The target is thiol reductase thioredoxin from a Thermoplasmata archaeon.

Target sequence: MPKPVPGTVVIVNDENFDQEVIRSEIPVVVDFYADWCAPCRATEALMRELSEHWVGRVKFAKVIVDESSAVTQSYGIHSIPAYLFLDQGKEKGREIGPVEPGEFRTILKKYFEFA

Starting minibinder sequence: MKITIKVKKVPLPEGGDLYATLERIEEEDGSVHNYFRLTLKKDGKEAPYTNNYVLNVDDFDAEVEGDELVVRFFGKEEFEERYSLEDIIKKYLR

Modelled complex:
């Protein structure tokens, strides 16, 4: 796989989830997503903007549920969009359903310790 | 193609009704996705609260339990989602 470009949303799946998410040295937001899911698509630009803004501090990953059933099942993701917030491989929290752009920054501060 | 599977009206203790709707959406490639919506209707107005796709289920029930709306989904998988009534009202009033 090509090396991810810093500040971009990283595509993860059952094969690279451990490397890209669990073993990440910085906090990770995991976006459970599908192309056919209109509310998922509605936040895609926001995720891209946040990944650029938080480069080096928070990693943004996207799981396409159609291609990653093991990860989706192991975290008990039953509806999309869904967002997991992990730090040091540990789930700090999750948000199920669409999130308003203004709310997402507050949610990041809720689950991750930032000055 | 979109087919409404179920609509349930849930009266809220402090007034208004939540409408929970499950829809089956069939894409041109034959794939099927189930879409769930909550819409609050109060004082002659209505606004969406949330909408999301639910995986591996094709039925639901919804009821108020204390200060939450509890939605239970059924199908190949069974699970529940809980929604704060306070948050629903606050978002609607915005």
């Amino acid at each position: 796989m090509p090396k991810p470009v810093p500040g971009t949303v990283v595509i993860v799946n059952d094969e690279n989830f451990d490397q890209e998410v669990i073993r990440s040295e910085i906090p990770v937001v995991v976006d459970f997503y599908a192309d056919w899911c209109a509310p998922c698509r509605a936040t895609e630009a926001l995720m891209r903007e946040l990944s650029e803004h938080w480069v080096g501090r928070v990693k943004f990953a996207k799981v396409i549920v159609d291609e990653s059933s093991a990860v989706t099942q192991s975290y008990g993701i039953h509806s999309i969009p869904a967002y997991l917030f992990l730090d040091q491989g540990k789930e700090k929290g999750r948000e199920i359903g669409p999130v308003e752009p203004g709310e997402f920054r507050t949610i990041l501060k809720k689950y991750f310790e930032f000055a | 193609m979109k087919i409404t599977i179920k609509v349930k009206k849930v009266p809220l203790p402090e007034g208004g009704d939540l409408y929970a709707t499950l829809e089956r959406i069939e894409e041109e490639d034959g794939s099927v996705h189930n879409y769930f919506r909550l819409t609050l209707k109060k004082d002659g107005k209505e606004a969406p609260y949330t909408n999301n796709y639910v995986l591996n289920v094709d039925d639901f029930d919804a009821e108020v339990e204390g200060d939450e709306l509890v939605v239970r989904f059924f199908g190949k998988e069974e699970f529940e989602e809980r929604y704060s009534l306070e948050d629903i009202i606050k978002k609607y009033l915005r």

All structures and binding effects described here are computed predictions, and none has been measured.

## Variant 1: N51T/Y53F/F79M

In the starting binder, N51 grazes the target's P39 and P98, and F79 rests against target H78. Y53 lies against target W36, C37 and P39 and forms a backbone hydrogen bond with I80.

The variant is predicted to perform worse than the starting design, which remains the baseline. The model cannot place it reliably on the target, so we cannot tell which mutation is responsible.

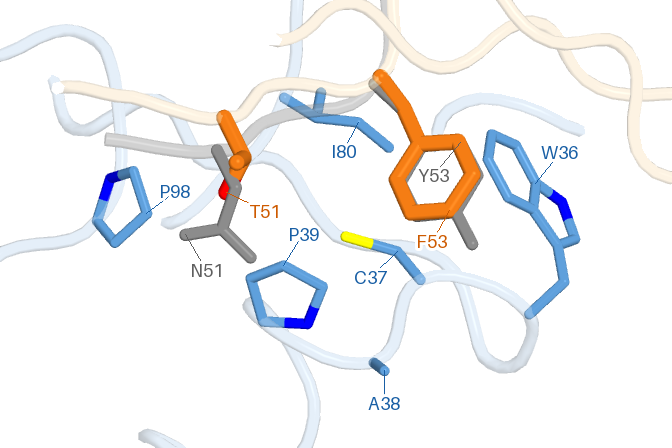
Binder mutations Y53F and N51T near target W36, C37, P39 and I80, with old side chains gray, new ones orange and target residues blue. Dashes in these pictures mark polar contacts in a single prediction; the text goes by what most predictions agree on, which may be fewer bonds.

## Variant 2: E27L

E27, on the binder's second strand, only brushes target W36. Our calculations indicate that E27L is neutral toward complex formation. Leucine does settle against the tryptophan, but this contact is probably too peripheral to matter. The baseline stays.

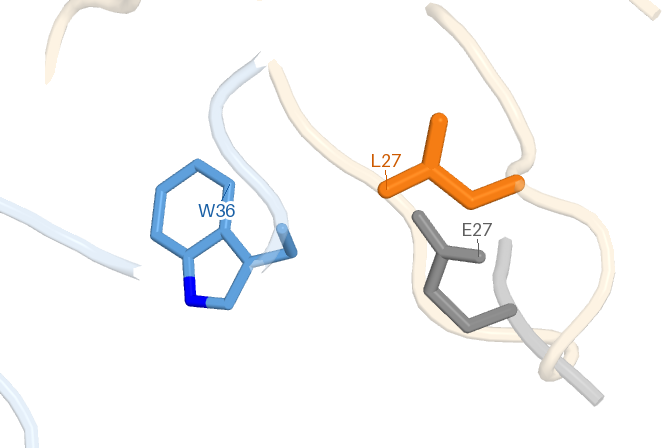
Binder mutation E27L beside target W36.

## Variant 3: Y53A/Y92H

Y53, on the binder's fourth strand, spans target W36, C37 and P39. Y92, in the binder's helix, has no lasting contact.

Predicted affinity improves, and this variant becomes the baseline. A53 keeps the backbone bond to target I80 and touches both I80 and W36, while H92 stays out of contact. Binder Y35 and L55 now reach W36, with Y35 also bonding to its backbone, although hydrogen bonds to target S79 and H78 are lost. A smaller residue at 53 may let its neighbors close around the tryptophan, but the two mutations are not tested separately.

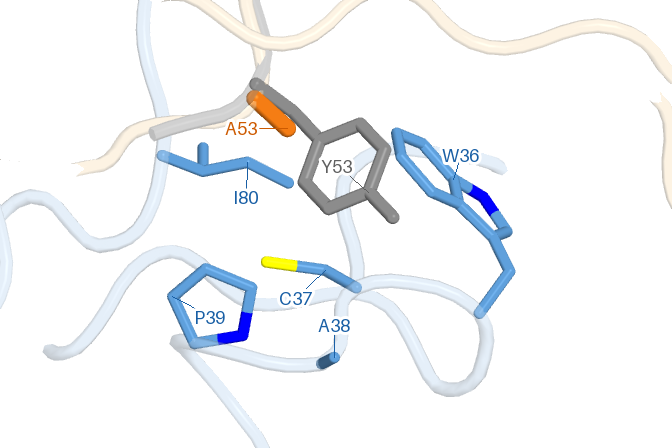
Binder mutation Y53A near target W36, C37, P39 and I80.

## Variant 4: A53Q/L55D/E81L

Binder A53 and L55 both touch target W36 and make backbone bonds to I80 and H78, respectively. Binder E81 hydrogen-bonds to target S79.

The model says these mutations greatly weaken the interface, and it finds no dependable binding arrangement. Crowding at 53, a charge in a nonpolar spot at 55 and the loss of a hydrogen-bonding group at 81 are all plausible causes.

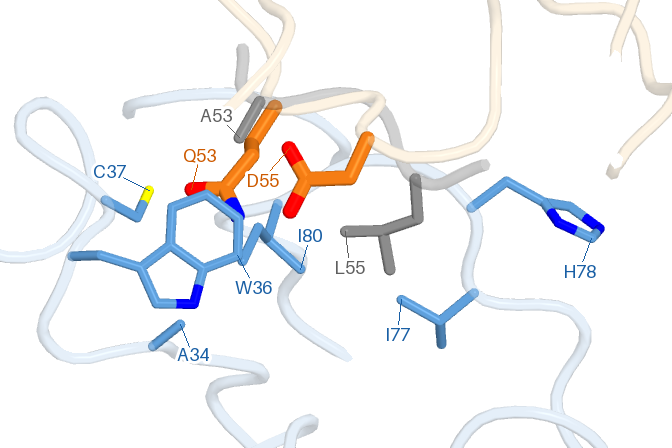
A53Q and L55D, laid onto the earlier design's pose, near target W36, H78 and I80.

## Variant 5: E27D/K91R

Binder E27 lightly touches target W36, and binder K91 now only skims target E100. The variant is predicted to perform on par with the baseline and is not kept. D27 still brushes W36, while R91 makes a faint contact with target E103. Both swaps preserve charge at marginal contacts, which probably explains the tolerance.

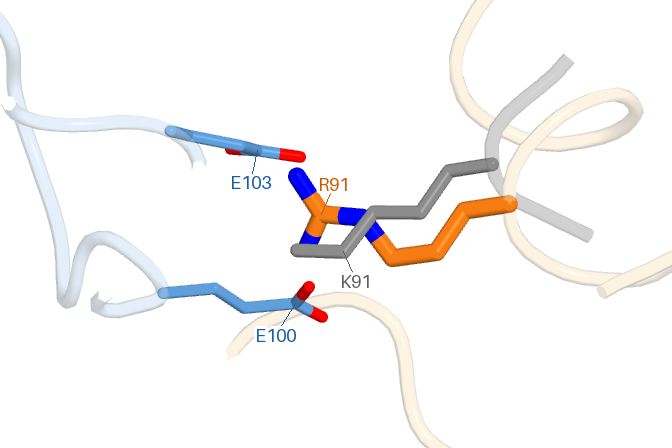
Binder mutation K91R near target E100 and E103.

## Variant 6: A53Q/F79Q/E81Q

Binder A53 sits against target W36 and I80, binder F79 against target H78, and binder E81 bonds to target S79.

Our calculations indicate that the three glutamines strongly disfavor complex formation. No trustworthy complex emerges. A53Q is shared with variant 4, which makes it a suspect, but losing an aromatic ring and a charge could also contribute.

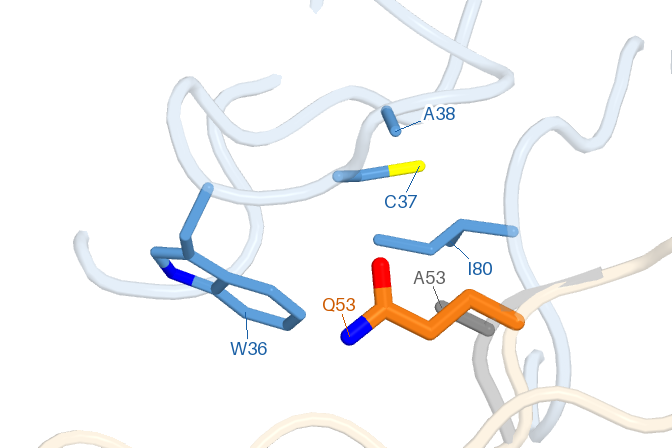
Binder mutation A53Q near target W36, C37 and I80.

## Variant 7: N52Y/A53M/R94L

Binder N52 loosely borders target S79, I80 and I96 through P98. A53 touches target W36 and I80, and binder R94 forms a salt bridge with target E103.

Predicted affinity falls far below the baseline. Y52 lies against target S79, I96 and G97, and M53 adds C37. However, the salt bridge disappears, binder Y35 loses its hold on W36, and E81 loses its bond to S79. The larger side chains may gain their contacts by displacing more valuable ones.

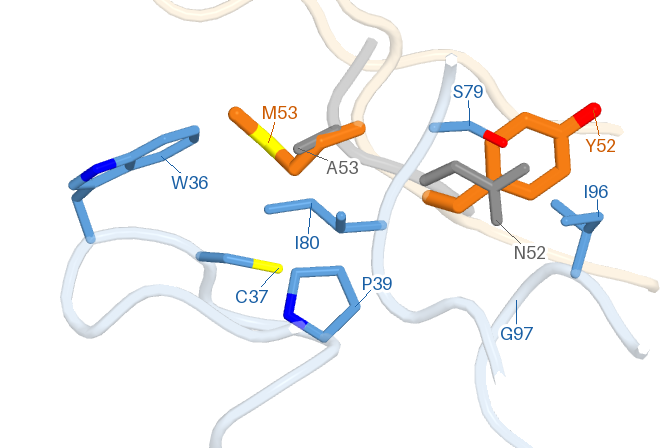
Binder mutations A53M and N52Y near target W36, C37, S79, I80 and I96.

## Variant 8: H33Y/A53L

Binder H33 and A53 both contact target W36. The model says enlarging the two weakens the interface severely, and the binder's placement becomes uncertain. Crowding around the tryptophan is a reasonable guess, although we cannot assign it to either mutation.

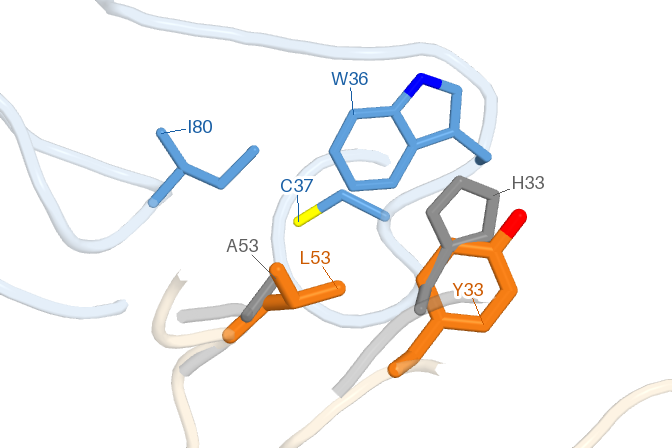
Binder mutations A53L and H33Y near target W36, C37 and I80.

## Variant 9: L55F

L55, in a binder loop, touches target W36 and H78 and bonds to the H78 backbone. L55F is predicted to outperform the baseline and is carried forward.

Phenylalanine keeps that bond and lies against target I77, H78 and I80. Binder V54 gains contact with target S79, and binder E77 regains a hydrogen bond to H78, while A53's side chain loses touch with I80. The broad ring likely covers the nonpolar patch formed by the two isoleucines better than leucine does.

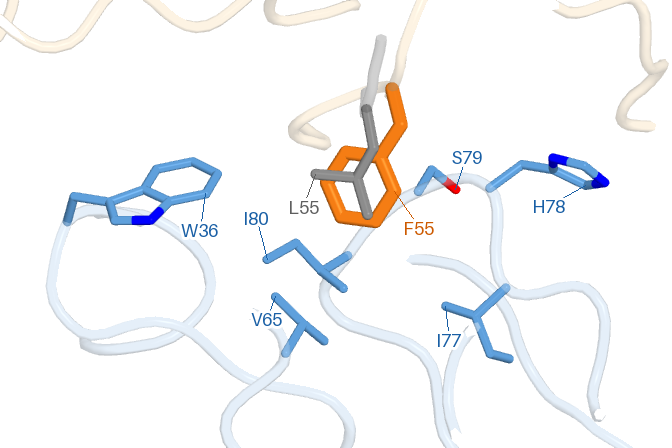
Binder mutation L55F near target W36, V65, I77, H78 and I80.

## Variant 10: F55M

Binder F55 covers target I77, H78 and I80. Our calculations indicate that F55M makes little difference to complex formation, so F55 stays. Methionine retains I77, H78 and the backbone bond, and binder A53 takes over the contact with I80. The site seems to reward nonpolar reach without requiring an aromatic ring.

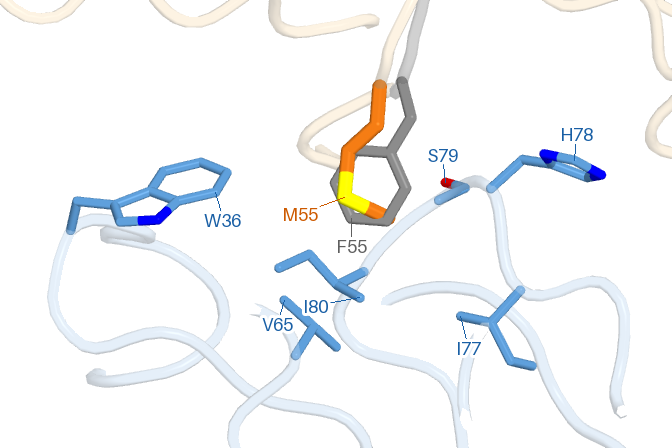
Binder mutation F55M near target I77, H78 and I80.

## Variant 11: N51E/N52I

Binder N51 rests on target P39, while N52 makes only glancing contacts, including with target S79 and I96. Predicted affinity rises, and both mutations join the baseline.

E51 keeps the P39 contact. I52 fits against target S79 and I96, and binder E81 also reaches I96. Replacing a loosely held amide with a branched hydrocarbon beside a target isoleucine is the likelier source of the gain, though this pair alone cannot establish that.

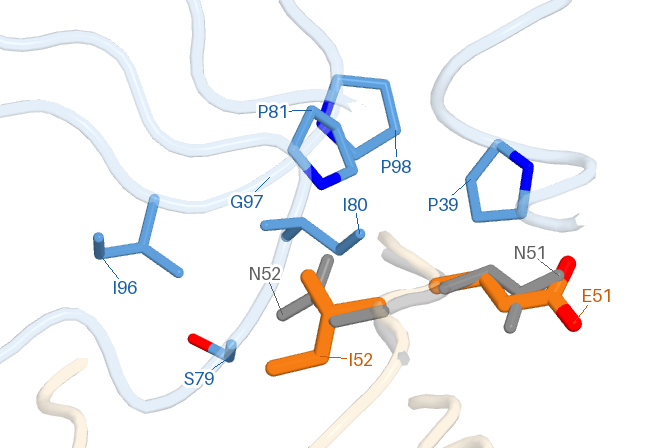
Binder mutations N52I and N51E near target P39, S79 and I96.

## Variant 12: Y35R/A53G/R94M

Binder Y35 lies against target W36 and P39 and bonds to the W36 backbone. A53 also touches W36, and R94 now only grazes target E103.

The model says the interface is much weaker. R35 and M94 make no stable contacts, G53 keeps only its backbone bond to target I80, and binder I52 leaves S79 and I96. Stripping two contacts from W36 is a likely cause, and glycine may also loosen the strand.

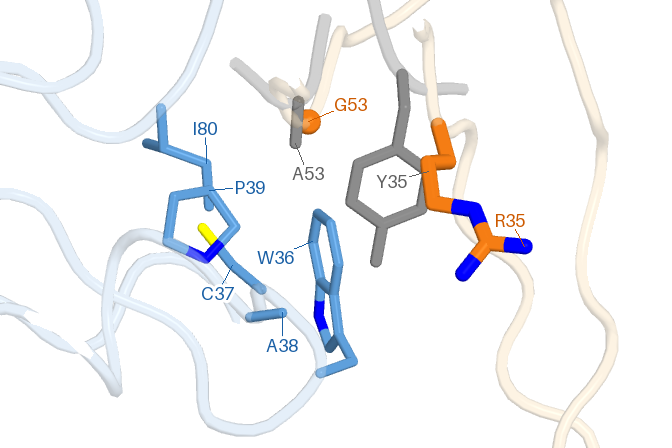
Binder mutations A53G and Y35R near target W36, P39 and I80.

## Variant 13: F36L/E78D/Y83F

None of the binder's F36, E78 and Y83 is in steady contact with the target. The variant is predicted to perform better than the baseline, and all three mutations are kept.

F83 just reaches target I96, while L36 and D78 remain out of contact. Binder F55 gains target V65, and E81 moves against target S79 as I52 leaves it. These contacts do not clearly explain the gain, which may reflect a subtle shift in the binder's sheet.

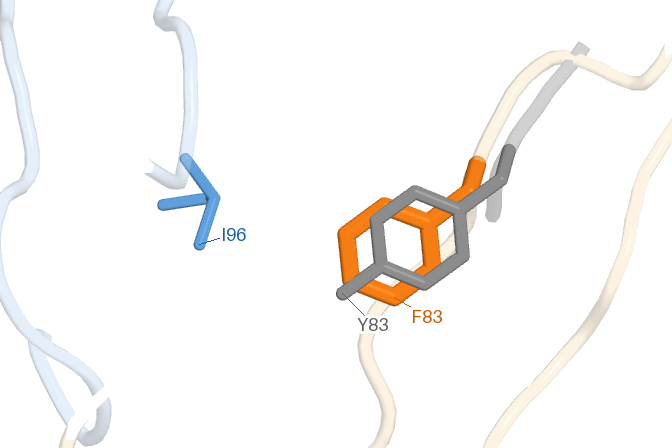
Binder mutation Y83F beside target I96.

## Variant 14: F79L

Binder F79 leans on target H78. Our calculations indicate that F79L disfavors complex formation, so the baseline stands. Leucine still touches the histidine; elsewhere, binder I52 regains target S79 and K91 loses a contact with target E100. A flat aromatic ring probably suits the histidine ring better than a branched chain does.

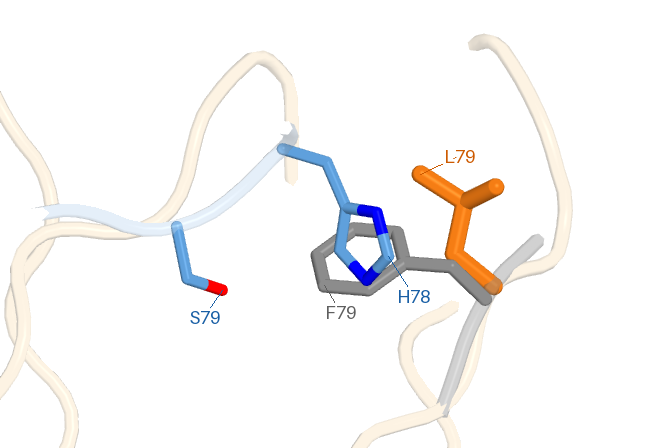
Binder mutation F79L near target H78 and S79.

## Variant 15: Y35M/E81F/R94Y

Binder Y35 engages target W36 and P39, E81 bonds to target S79 and touches I96, and R94 again pairs with target E103.

Predicted affinity drops sharply. M35 retains only P39, F81 touches S79 and I96 without the hydrogen bond, and Y94 has no steady partner. Three polar interactions vanish together, and the remaining nonpolar contacts apparently cannot compensate.

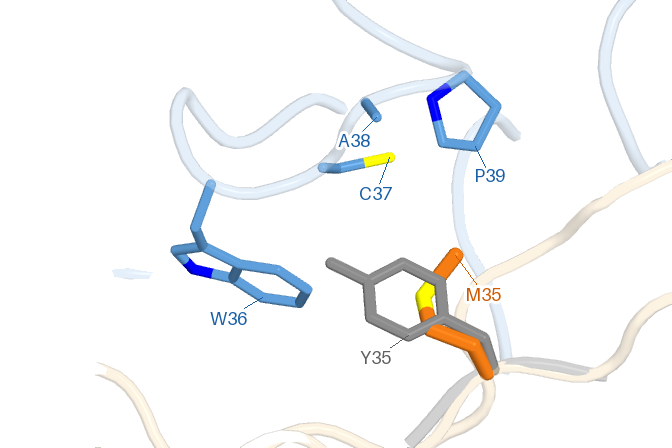
Binder mutation Y35M near target W36 and P39.

## Variant 16: E81D

Binder E81 hydrogen-bonds to target S79 and lies against S79 and I96. The model says E81D leaves the interface about as strong, and E81 stays. Aspartate preserves the hydrogen bond and the I96 contact, so the carboxylate probably matters more than the chain length.

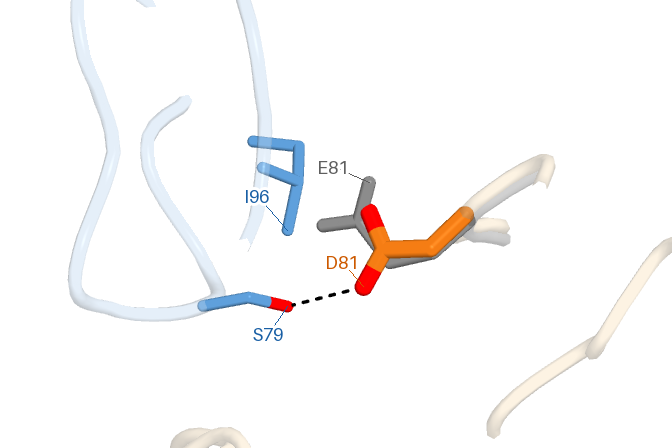
Binder mutation E81D near target S79 and I96.

## Variant 17: E51N

Binder E51 touches target P39, and this mutation restores the starting residue. The variant is predicted to match the baseline, which is unchanged. Asparagine makes the same contact. Because the reversal costs nothing evident, N52I probably supplied the gain in variant 11.

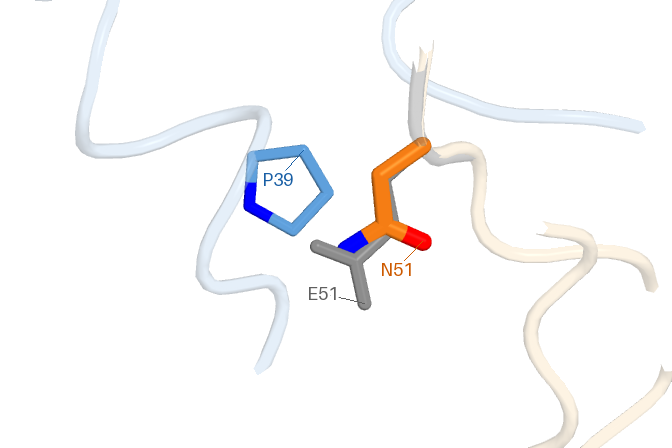
Binder mutation E51N beside target P39.

## Variant 18: Y35D

Binder Y35 spans target W36 and P39 and bonds to the W36 backbone. Our calculations indicate that Y35D works against complex formation, and it is not kept.

D35 has no lasting contact with the target. Aspartate is presumably too short and too polar to replace the ring and its hydroxyl. This single mutation supports the idea that losing Y35 also contributed in variants 12 and 15.

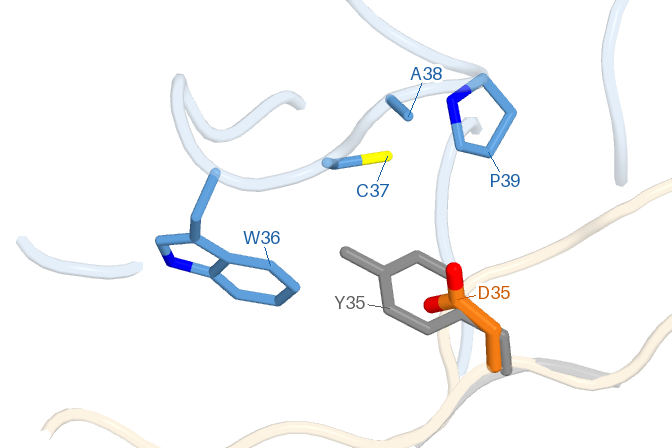
Binder mutation Y35D near target W36 and P39.

## Variant 19: A53Q/F83H

Binder A53 touches target W36 and bonds to the I80 backbone, while F83 lightly contacts target I96. Predicted affinity is greatly diminished relative to the baseline.

Q53 keeps the backbone bond and touches W36 and I80, but binder Y35 and F55 no longer lie against W36. H83 loses I96. As with methionine in variant 7, a longer side chain at 53 seems to push its neighbors off the tryptophan, although F83H may share the blame.

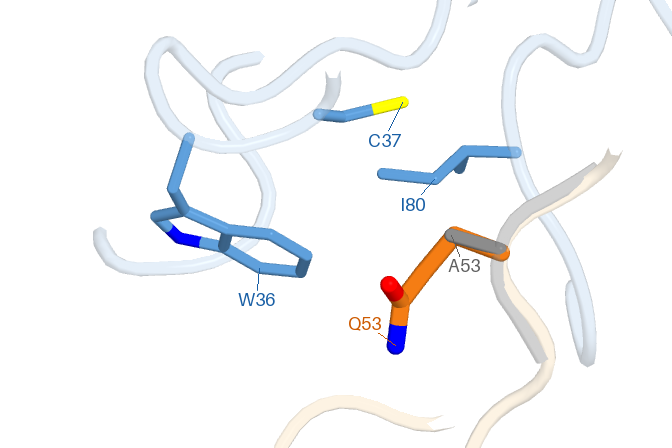
Binder mutation A53Q near target W36, C37 and I80.

## The final design

The best design overall is variant 13, which carries F36L/N51E/N52I/Y53A/L55F/E78D/Y83F/Y92H. It is predicted to bind far better than the starting design, with a confidently modelled interface.

Final sequence: MKITIKVKKVPLPEGGDLYATLERIEEEDGSVHNYLRLTLKKDGKEAPYTEIAVFNVDDFDAEVEGDELVVRFFGKEDFEERFSLEDIIKKHLR

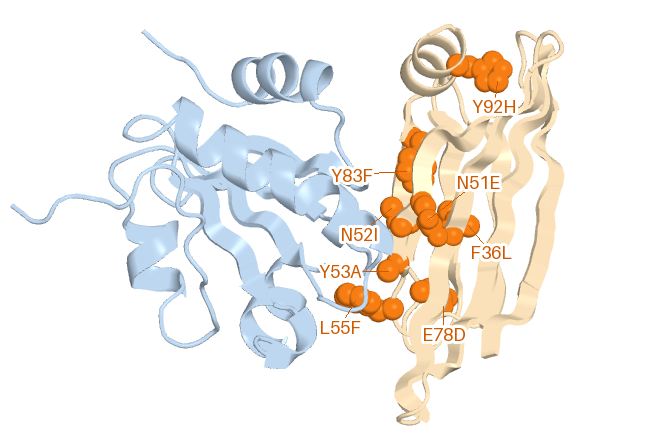
The final complex, with the target pale blue, the binder pale orange and side chains that differ from the start as orange spheres.

## What the predictions favor

The predictions favor backbone hydrogen bonds from binder positions 53 and 55 to target I80 and H78, with binder H33, Y35, A53 and F55 gathered around target W36. Position 35 does best with tyrosine, which offers both a ring and a hydrogen bond. Position 53 appears to need alanine: every variant replacing it with glutamine, methionine, leucine or glycine fares far worse, though each also carries other mutations.

Nonpolar side chains are favored beside this core. Phenylalanine or methionine at binder 55 covers target I77 and H78, isoleucine at 52 meets target I96, and phenylalanine at 79 suits target H78 better than leucine. At 81, either acidic residue can bond to target S79. Binder K91 and R94 form salt bridges with target E100 and E103, but these come and go, and their individual value is uncertain. Positions 27 and 51 tolerate the swaps tried in isolation.

The predictions argue against crowding target W36, removing the binder's aromatic rings at 35 and 79, and trading established hydrogen bonds for extra bulk.